Student: A tryptophan sits on a strand at one side of this site on the bacterial gliding motility protein GldC, while helices rich in charged residues supply much of the rest.

The target sequence is: MKKSEIRFSIALDDQKVPEAISWTATDAGPDIHFAKAINVAIWDRDQDGTMKIDLWTKDMPIDAMKYFVVDNIGAMAETIMTATNDVVMATKMRDLCRALTDHIDEENNKQK

The starting antibody Fv is: VH: QVQLQESGPGLVKPSQTLSLTCSFSGFSSSSSGYGSGWIRQPSGKGLEWLAYIRLLNEKSYNPSLKSRLTISKDTSKNQVSLKITSVTAADTAVYFCARDARGGGYYWGQGTLVTVSS VL: DIQMTQSTSSLSASVGDRVTITCRASQRFYFRLAWYQQKPGKAVKLLIYYRFNLASGVPSRFSGSGSGTDYTLTISSLQQEDFATYFCQQRDFLPYTFGQGTKLEIK

Predicted complex (target, then binder):
Amino acid sequence: MKKSEIRFSIALDDQKVPEAISWTATDAGPDIHFAKAINVAIWDRDQDGTMKIDLWTKDMPIDAMKYFVVDNIGAMAETIMTATNDVVMATKMRDLCRALTDHIDEENNKQK
Amino acid sequence: QVQLQESGPGLVKPSQTLSLTCSFSGFSSSSSGYGSGWIRQPSGKGLEWLAYIRLLNEKSYNPSLKSRLTISKDTSKNQVSLKITSVTAADTAVYFCARDARGGGYYWGQGTLVTVSS
Amino acid sequence: DIQMTQSTSSLSASVGDRVTITCRASQRFYFRLAWYQQKPGKAVKLLIYYRFNLASGVPSRFSGSGSGTDYTLTISSLQQEDFATYFCQQRDFLPYTFGQGTKLEIK
Repeated sequence: MKKSEIRFSIALDDQKVPEAISWTATDAGPDIHFAKAINVAIWDRDQDGTMKIDLWTKDMPIDAMKYFVVDNIGAMAETIMTATNDVVMATKMRDLCRALTDHIDEENNKQK
Repeated sequence: QVQLQESGPGLVKPSQTLSLTCSFSGFSSSSSGYGSGWIRQPSGKGLEWLAYIRLLNEKSYNPSLKSRLTISKDTSKNQVSLKITSVTAADTAVYFCARDARGGGYYWGQGTLVTVSS
Repeated sequence: DIQMTQSTSSLSASVGDRVTITCRASQRFYFRLAWYQQKPGKAVKLLIYYRFNLASGVPSRFSGSGSGTDYTLTISSLQQEDFATYFCQQRDFLPYTFGQGTKLEIK
């Protein structure tokens, strides 16, 4: 039996807030990778539904978090196309990414 | 120092399968958490993105070529490979391997010329 | 598919000039626009990522600007080593597409 593993290690401060996130994966080789944010969605077989694990470190910048969320939506649009061929869902998700990016840009321009 | 080096056959006959390999060096497999893959440039023409493979073997292909492309990786050798089946003269190009860089750009190899000719 | 168009295939300039190179998308993507520099016999070099950000080791005379479908690479004071081909790429929508390139030549 071949196995593939993904492991996340979360360092917590004394207030139980994530301070560092590291991860390893069988298919990524032996090196340890570091992250400032993760979003994981799991279709739980026994609950027949979605479970979410969302973590980010104290030093994750607010602007980076906004772009991270837009990236996630864009990646999900590609996933739904690949898994289901639902062009309507993918198109709507891509349109949302454009609108959110416009909003982020407009807010950043107000700060100038 | 990050380096990507393409290896290919130079010359391939029409209808055969073109096989390309890219070897990575100079950075750890930690950069393999990003995608790596292939881009080509026919003579006097624009760049065409072909395929990418990501850390957990998720693959993406140019839809216009998908039926002829197969991308794979060998993590133990730090290699990514591309096969293109049923080649024609239209597949003559410089083939570049690429790897994700920060912020959605690429690190590139120097390219290898593949000519499809009888 | 999102087509990326660089309307100028070749541009002549002198050392010290301010140079702009444009790139237009056939439809909007969101933020993964990159600019690259290609010189003969050398690997392609990333200049700008996420539309505006300088890649590591890239001189501050390079900058990226634009929004929506229209993007610009600017070299504020051209240097001898800047004569090269420049091209843009979007990586938000498959297939990830490139501009055809703008060759910057010495006048």

How do they meet?

Tutor: All structures and outcomes here are computed, not measured. H: and L: mark the binder's heavy and light chains, each numbered sequentially, and target residues have no prefix.

H:Leu55 rests on that tryptophan, Trp23, and on Ala28. H:Leu56 meets Ile6, and the framework residues H:Lys73 and H:Thr75 hydrogen-bond to the Asp27 backbone. The light chain covers the helices with L:Tyr30, L:Phe31, L:Phe93 and L:Leu94, while L:Arg28, L:Arg32 and L:Arg51 form salt bridges with Asp102, Asp71 and Asp105, respectively.

Student: How does the first trial, L:D92K, rank against the starting design?

Tutor: Below it in predicted binding. L:Asp92, in CDR-L3, only grazes Glu78, and the lysine variant has no reliable pose. A positive charge near glutamate looks attractive, so this contact doesn't explain the loss.

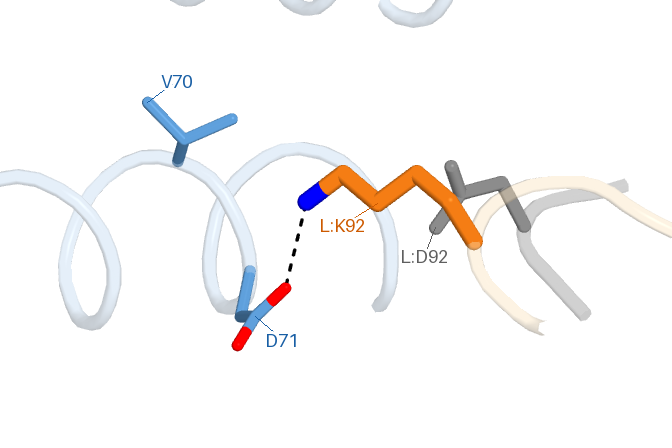
L:D92K is shown near Val70 and Asp71, with the old side chain gray, the new one orange and target residues blue. Dashes in these pictures mark polar contacts in a single prediction; the text counts only contacts that most of the models share.

Student: Suppose H:L56K is introduced. What happens to binding?

Tutor: It is predicted to weaken. The CDR-H2 leucine lies against Ile6, and the variant cannot be placed with confidence. A charged side chain may suit that nonpolar neighbor poorly.

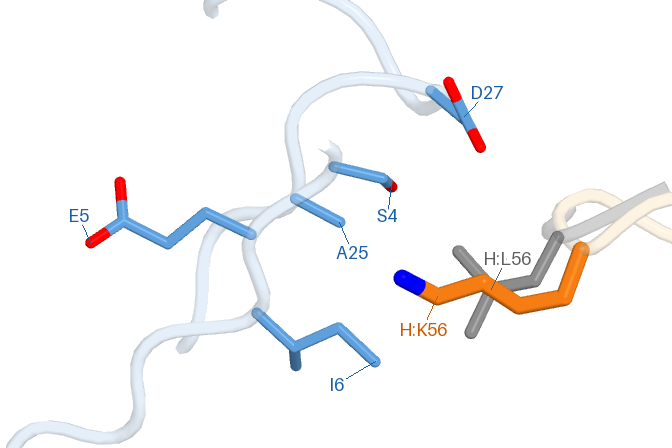
H:L56K is laid onto the earlier pose beside Ser4, Glu5, Ile6, Ala25 and Asp27.

Student: Does L:R51N improve affinity?

Tutor: No, predicted affinity drops. L:Arg51, in CDR-L2, hydrogen-bonds to Tyr67 and pairs with Asp105. The variant's contacts are uncertain, but asparagine probably lacks the reach and charge for that job.

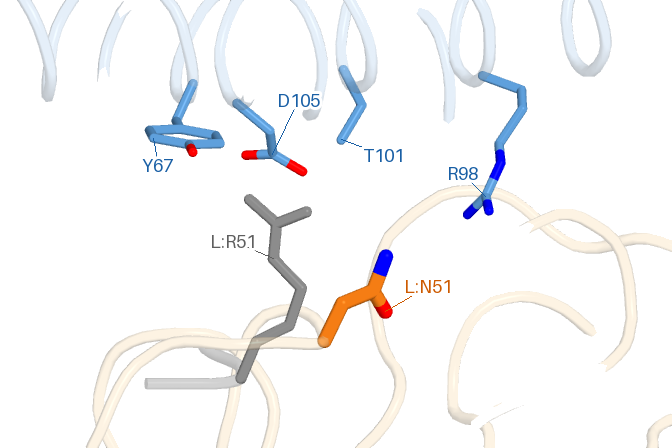
L:R51N is shown with Tyr67, Arg98, Thr101 and Asp105.

Student: Where does H:S30R rank against the running best?

Tutor: About level in predicted binding. The CDR-H1 serine brushes His33, and arginine packs against it. The closer contact brings no evident benefit, so serine stays.

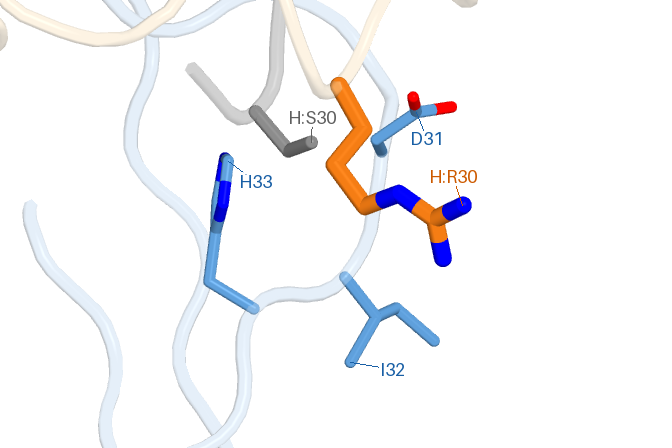
H:S30R is shown with Asp31, Ile32 and His33.

Student: What would H:L56N do to binding?

Tutor: It would probably weaken, by the prediction. No dependable pose emerges to show what replaces leucine's contact with Ile6. Since neutral asparagine and charged lysine both lose, the common problem may be reduced hydrophobicity.

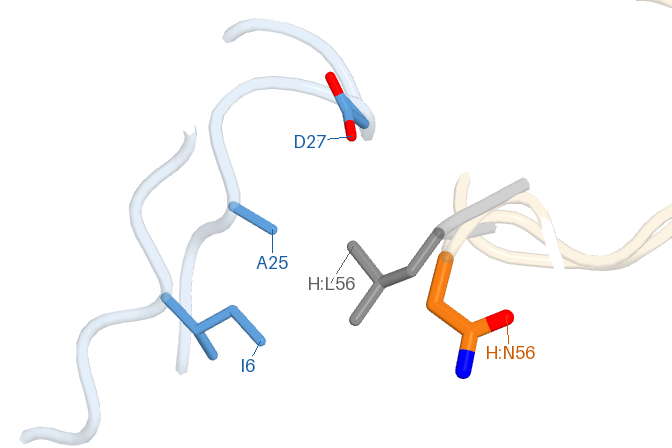
H:L56N is laid onto the earlier pose beside Ile6, Ala25 and Asp27.

Student: Is affinity any higher with L:Y30E?

Tutor: No, computed affinity falls. The CDR-L1 tyrosine lies over Gly74 and Cys97, where glycine's lack of a side chain leaves room for a ring. Glutamate gives no settled pose, plausibly because it trades that broad surface for a charge.

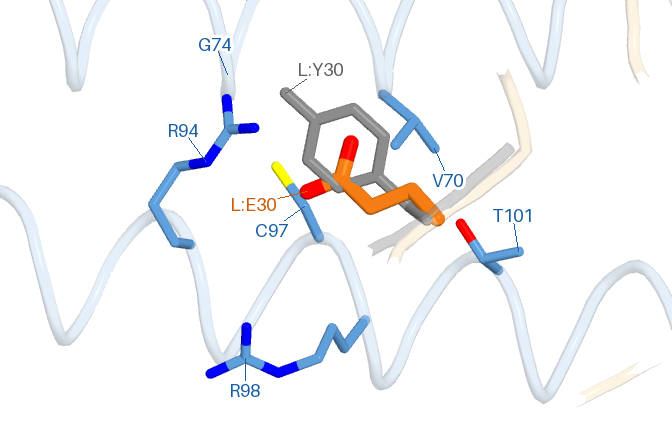
L:Y30E is shown with Val70, Gly74, Arg94, Cys97, Arg98 and Thr101.

Student: How does L:R51Y compare with the running best?

Tutor: It is predicted to rank lower. Arginine's links to Tyr67 and Asp105 give way to an uncertain arrangement. Tyrosine is large and can hydrogen-bond, which suggests that neither property makes up for the positive charge.

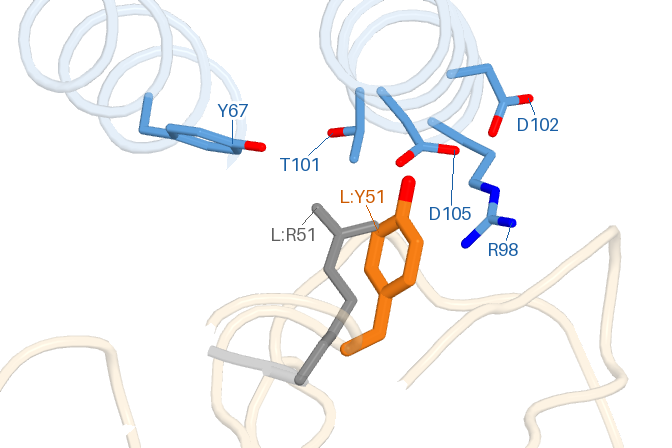
L:R51Y is shown with Tyr67, Arg98, Thr101, Asp102 and Asp105.

Student: Suppose the swap is H:S29H. What happens?

Tutor: Little change in binding is expected. The CDR-H1 serine skims Asp31 and His33, while histidine settles against Asp31. Elsewhere, L:Leu94 leaves Glu78 and L:Arg28 comes close to the like charge of Arg98, perhaps offsetting any gain. The swap isn't kept.

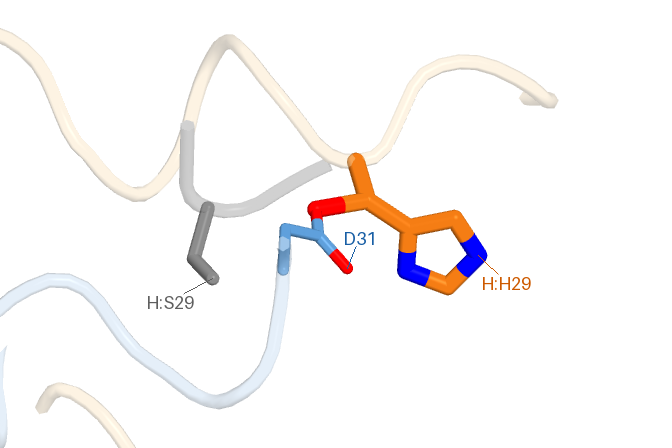
H:S29H is shown beside Asp31, with the old binder laid onto the new pose.

Student: Does H:S29L raise affinity?

Tutor: No, modelled affinity drops, and the binder has no convincing placement. Serine's neighbors, Asp31 and His33, are polar, which may be why this position accepts histidine more readily than leucine.

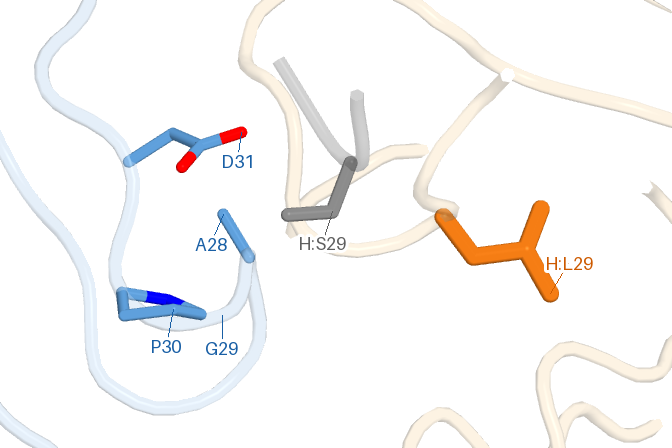
H:S29L is laid onto the earlier pose beside Ala28, Gly29, Pro30 and Asp31.

Student: How should H:S30N be ranked?

Tutor: Level with the running best in the prediction. Serine's faint touch on His33 goes, and asparagine finds no lasting partner. Together with the arginine result, this suggests a tolerant position. Serine remains.

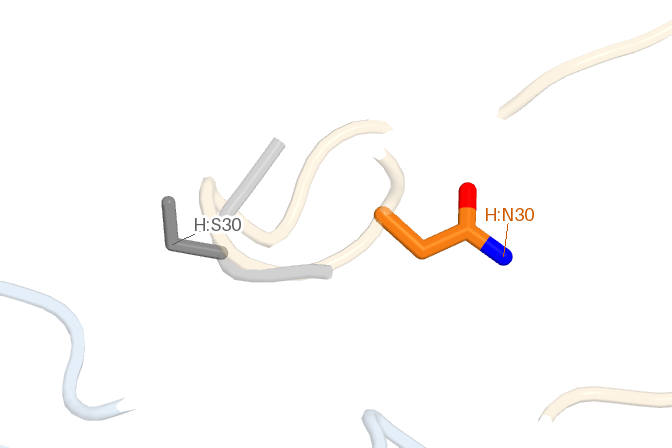
H:S30N is shown with the old binder laid onto the new pose and no target residue close enough to draw.

Student: What happens to binding with L:Y96W?

Tutor: Hardly anything, as computed. The CDR-L3 tyrosine just reaches Glu78, and tryptophan holds no steady contact. H:Leu56 also loses Ile6, so that contact alone may not explain the earlier preference for leucine. The starting design is still the running best.

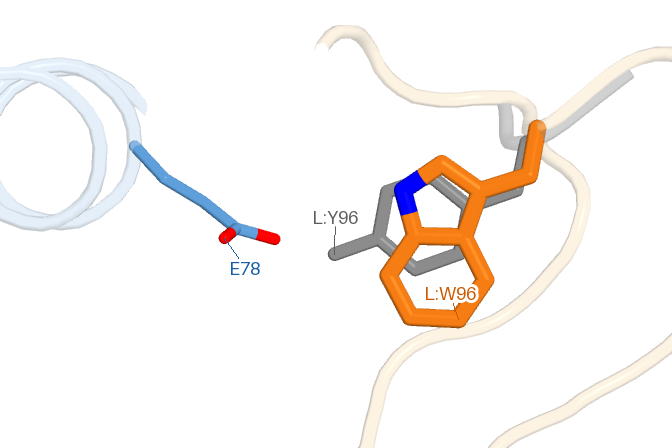
L:Y96W is shown with Glu78.

Student: Can you tell me whether H:G33A improves affinity?

Tutor: Yes, predicted affinity improves, and this becomes the running best. The CDR-H1 glycine scarcely meets the target's His33, whereas alanine packs against it. H:Ser32 gains a hydrogen bond to the Asp27 backbone as H:Lys73 loses its own, and H:Leu55 adds contacts with Ala25 and Asp27. The methyl group may fill a small gap and steady the loop.

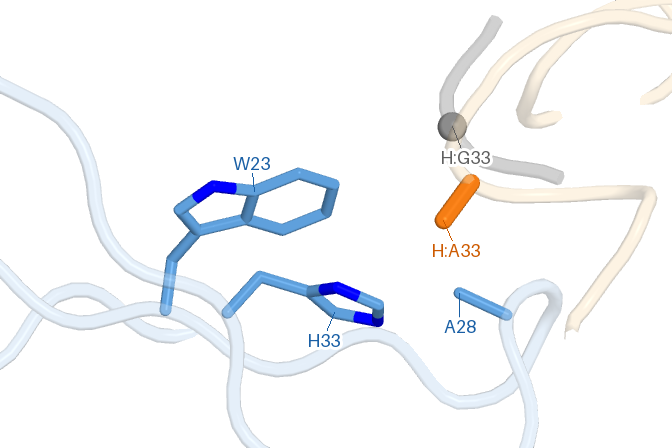
H:G33A is shown with the target's Trp23, Ala28 and His33.

Student: Where does L:R32Y rank against that design?

Tutor: Far below it in predicted binding. L:Arg32, in CDR-L1, forms the salt bridge with Asp71, and the variant has no trustworthy pose. A neutral ring cannot replace that charge pair, which is probably an anchor.

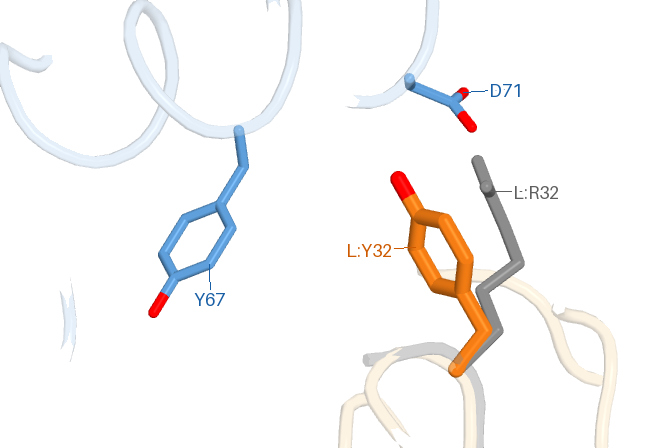
L:R32Y is laid onto the earlier pose beside Tyr67 and Asp71.

Student: Suppose L:R51H goes in. How does binding respond?

Tutor: It is expected to weaken sharply. Arginine engages Tyr67 and Asp105, while the histidine variant's position is unresolved. Histidine is shorter and mostly neutral, so all three replacements point toward a need for a long, positive side chain.

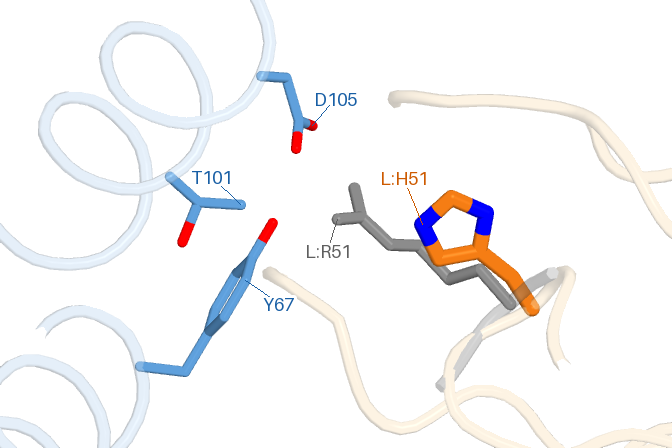
L:R51H is laid onto the earlier pose beside Tyr67, Thr101 and Asp105.

Student: Does H:A33T increase affinity?

Tutor: No, computed affinity is steady. Threonine keeps alanine's contact with the target's His33, adds packing with Trp23 and Ala28, and hydrogen-bonds to the Ala28 backbone. L:Tyr96 also bonds to Glu78. The cost of burying a hydroxyl might cancel these gains, and alanine is retained.

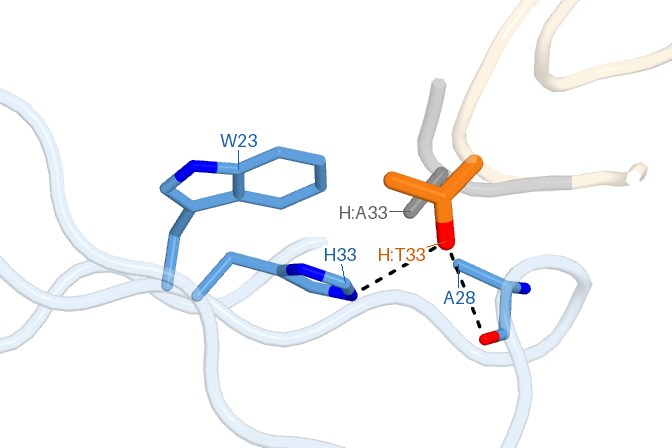
H:A33T is shown with the target's Trp23, Ala28 and His33.

Student: How does the L:L33F trial rank?

Tutor: Above the running best in predicted binding, so it is carried forward. Neither leucine nor phenylalanine at this CDR-L1 position steadily touches the target. Yet hydrogen bonds appear from H:Thr75 to Asp27, L:Tyr50 to Asp71 and L:Tyr96 to Glu78, while H:Ser32 loses its bond to the Asp27 backbone. The effect seems indirect, perhaps from the larger ring adjusting how the loops sit.

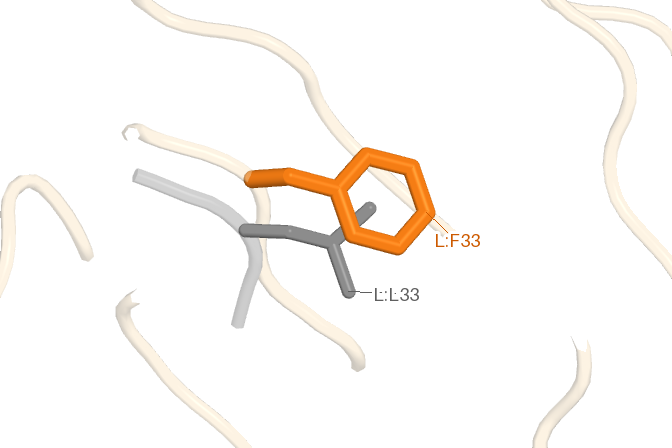
L:L33F is shown with no target residue close enough to draw.

Student: What would L:Y50H do?

Tutor: Binding is predicted to weaken, so tyrosine stays. This CDR-L2 residue hydrogen-bonds to Asp71, whereas histidine makes no stable contact, and L:Phe31 also loses Thr101. Histidine is probably too short to stand in for the tyrosine hydroxyl.

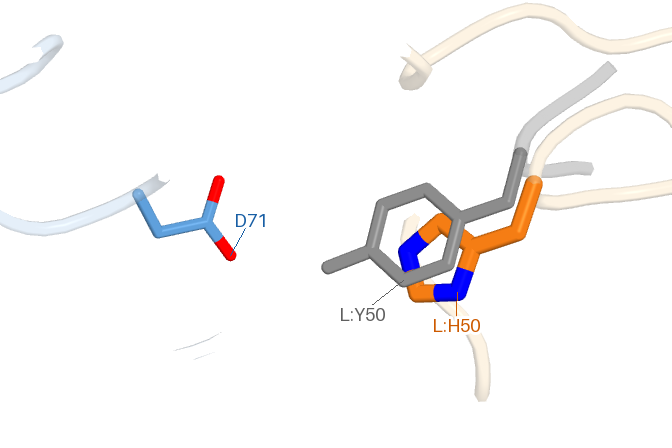
L:Y50H is shown with Asp71.

Student: Does L:F31L improve affinity?

Tutor: Yes, modelled affinity improves, and the swap is kept. The CDR-L1 phenylalanine touches Tyr67, Val70, Asp71 and Thr101, while leucine keeps only Tyr67 and Val70. However, L:Tyr50 now packs against Tyr67 and Asp71, and the L:Tyr30 backbone hydrogen-bonds to Thr101. The smaller side chain may let its neighbors settle closer. That apparently outweighs H:Leu56 leaving Ile6, and L:Leu94 and L:Tyr96 leaving Glu78.

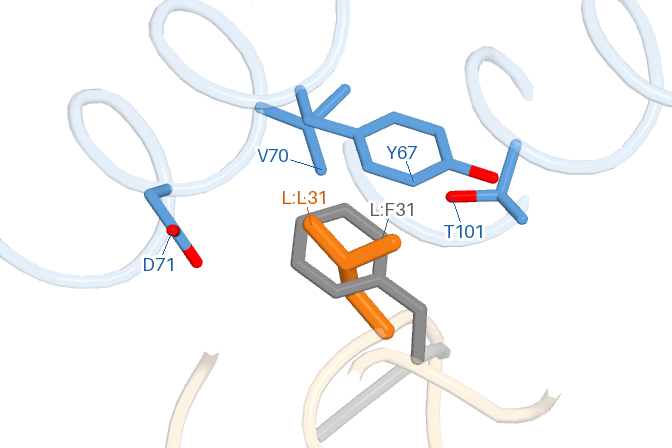
L:F31L is shown with Tyr67, Val70, Asp71 and Thr101.

Student: Which design is best overall?

Tutor: The one carrying H:G33A/L:F31L/L:L33F. Its predicted binding is far better than the starting design's, though the modelled interface is only moderately confident.

Its sequence is: VH: QVQLQESGPGLVKPSQTLSLTCSFSGFSSSSSAYGSGWIRQPSGKGLEWLAYIRLLNEKSYNPSLKSRLTISKDTSKNQVSLKITSVTAADTAVYFCARDARGGGYYWGQGTLVTVSS VL: DIQMTQSTSSLSASVGDRVTITCRASQRFYLRFAWYQQKPGKAVKLLIYYRFNLASGVPSRFSGSGSGTDYTLTISSLQQEDFATYFCQQRDFLPYTFGQGTKLEIK

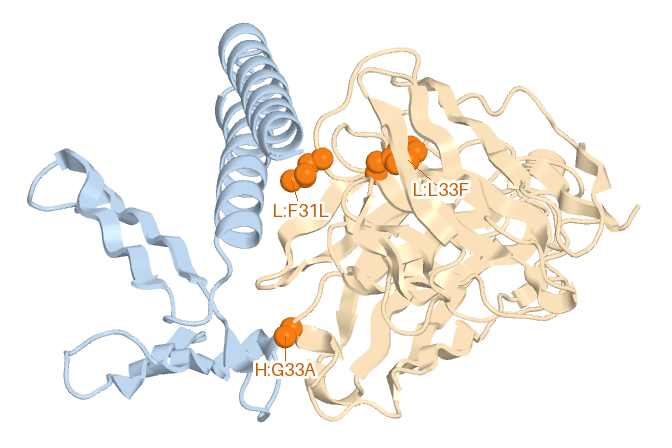
The final complex is shown with the target pale blue, the binder pale orange and the side chains changed by H:G33A/L:F31L/L:L33F as orange spheres.

Student: What does this target want from a binder?

Tutor: The predictions favor long, positive side chains facing the helical aspartates, above all L:Arg32 at Asp71 and L:Arg51 at Asp105. L:Arg28 pairs similarly with Asp102, though no swap tests it. Around them, they favor the ring of L:Tyr30 against Val70, Cys97 and Arg98, the hydrogen bond from L:Tyr50 to Asp71, and the modest hydrophobic bulk of L:Leu31 on Tyr67 and Val70, with L:Phe33 apparently helping indirectly.

On the heavy chain, they favor a small side chain over glycine near Trp23 and His33, with H:Ala33 and H:Thr33 doing about equally well. Asp27 is held in the final model by H:Leu55, H:Lys73, H:Thr75 and the H:Leu56 backbone.

They disfavor neutral replacements for L:Arg32 or L:Arg51, glutamate for L:Tyr30, histidine for L:Tyr50, lysine for L:Asp92, polar replacements for H:Leu56 and leucine for H:Ser29. Extra contact at the edge, as with H:S29H or H:S30R, brings no predicted gain by itself.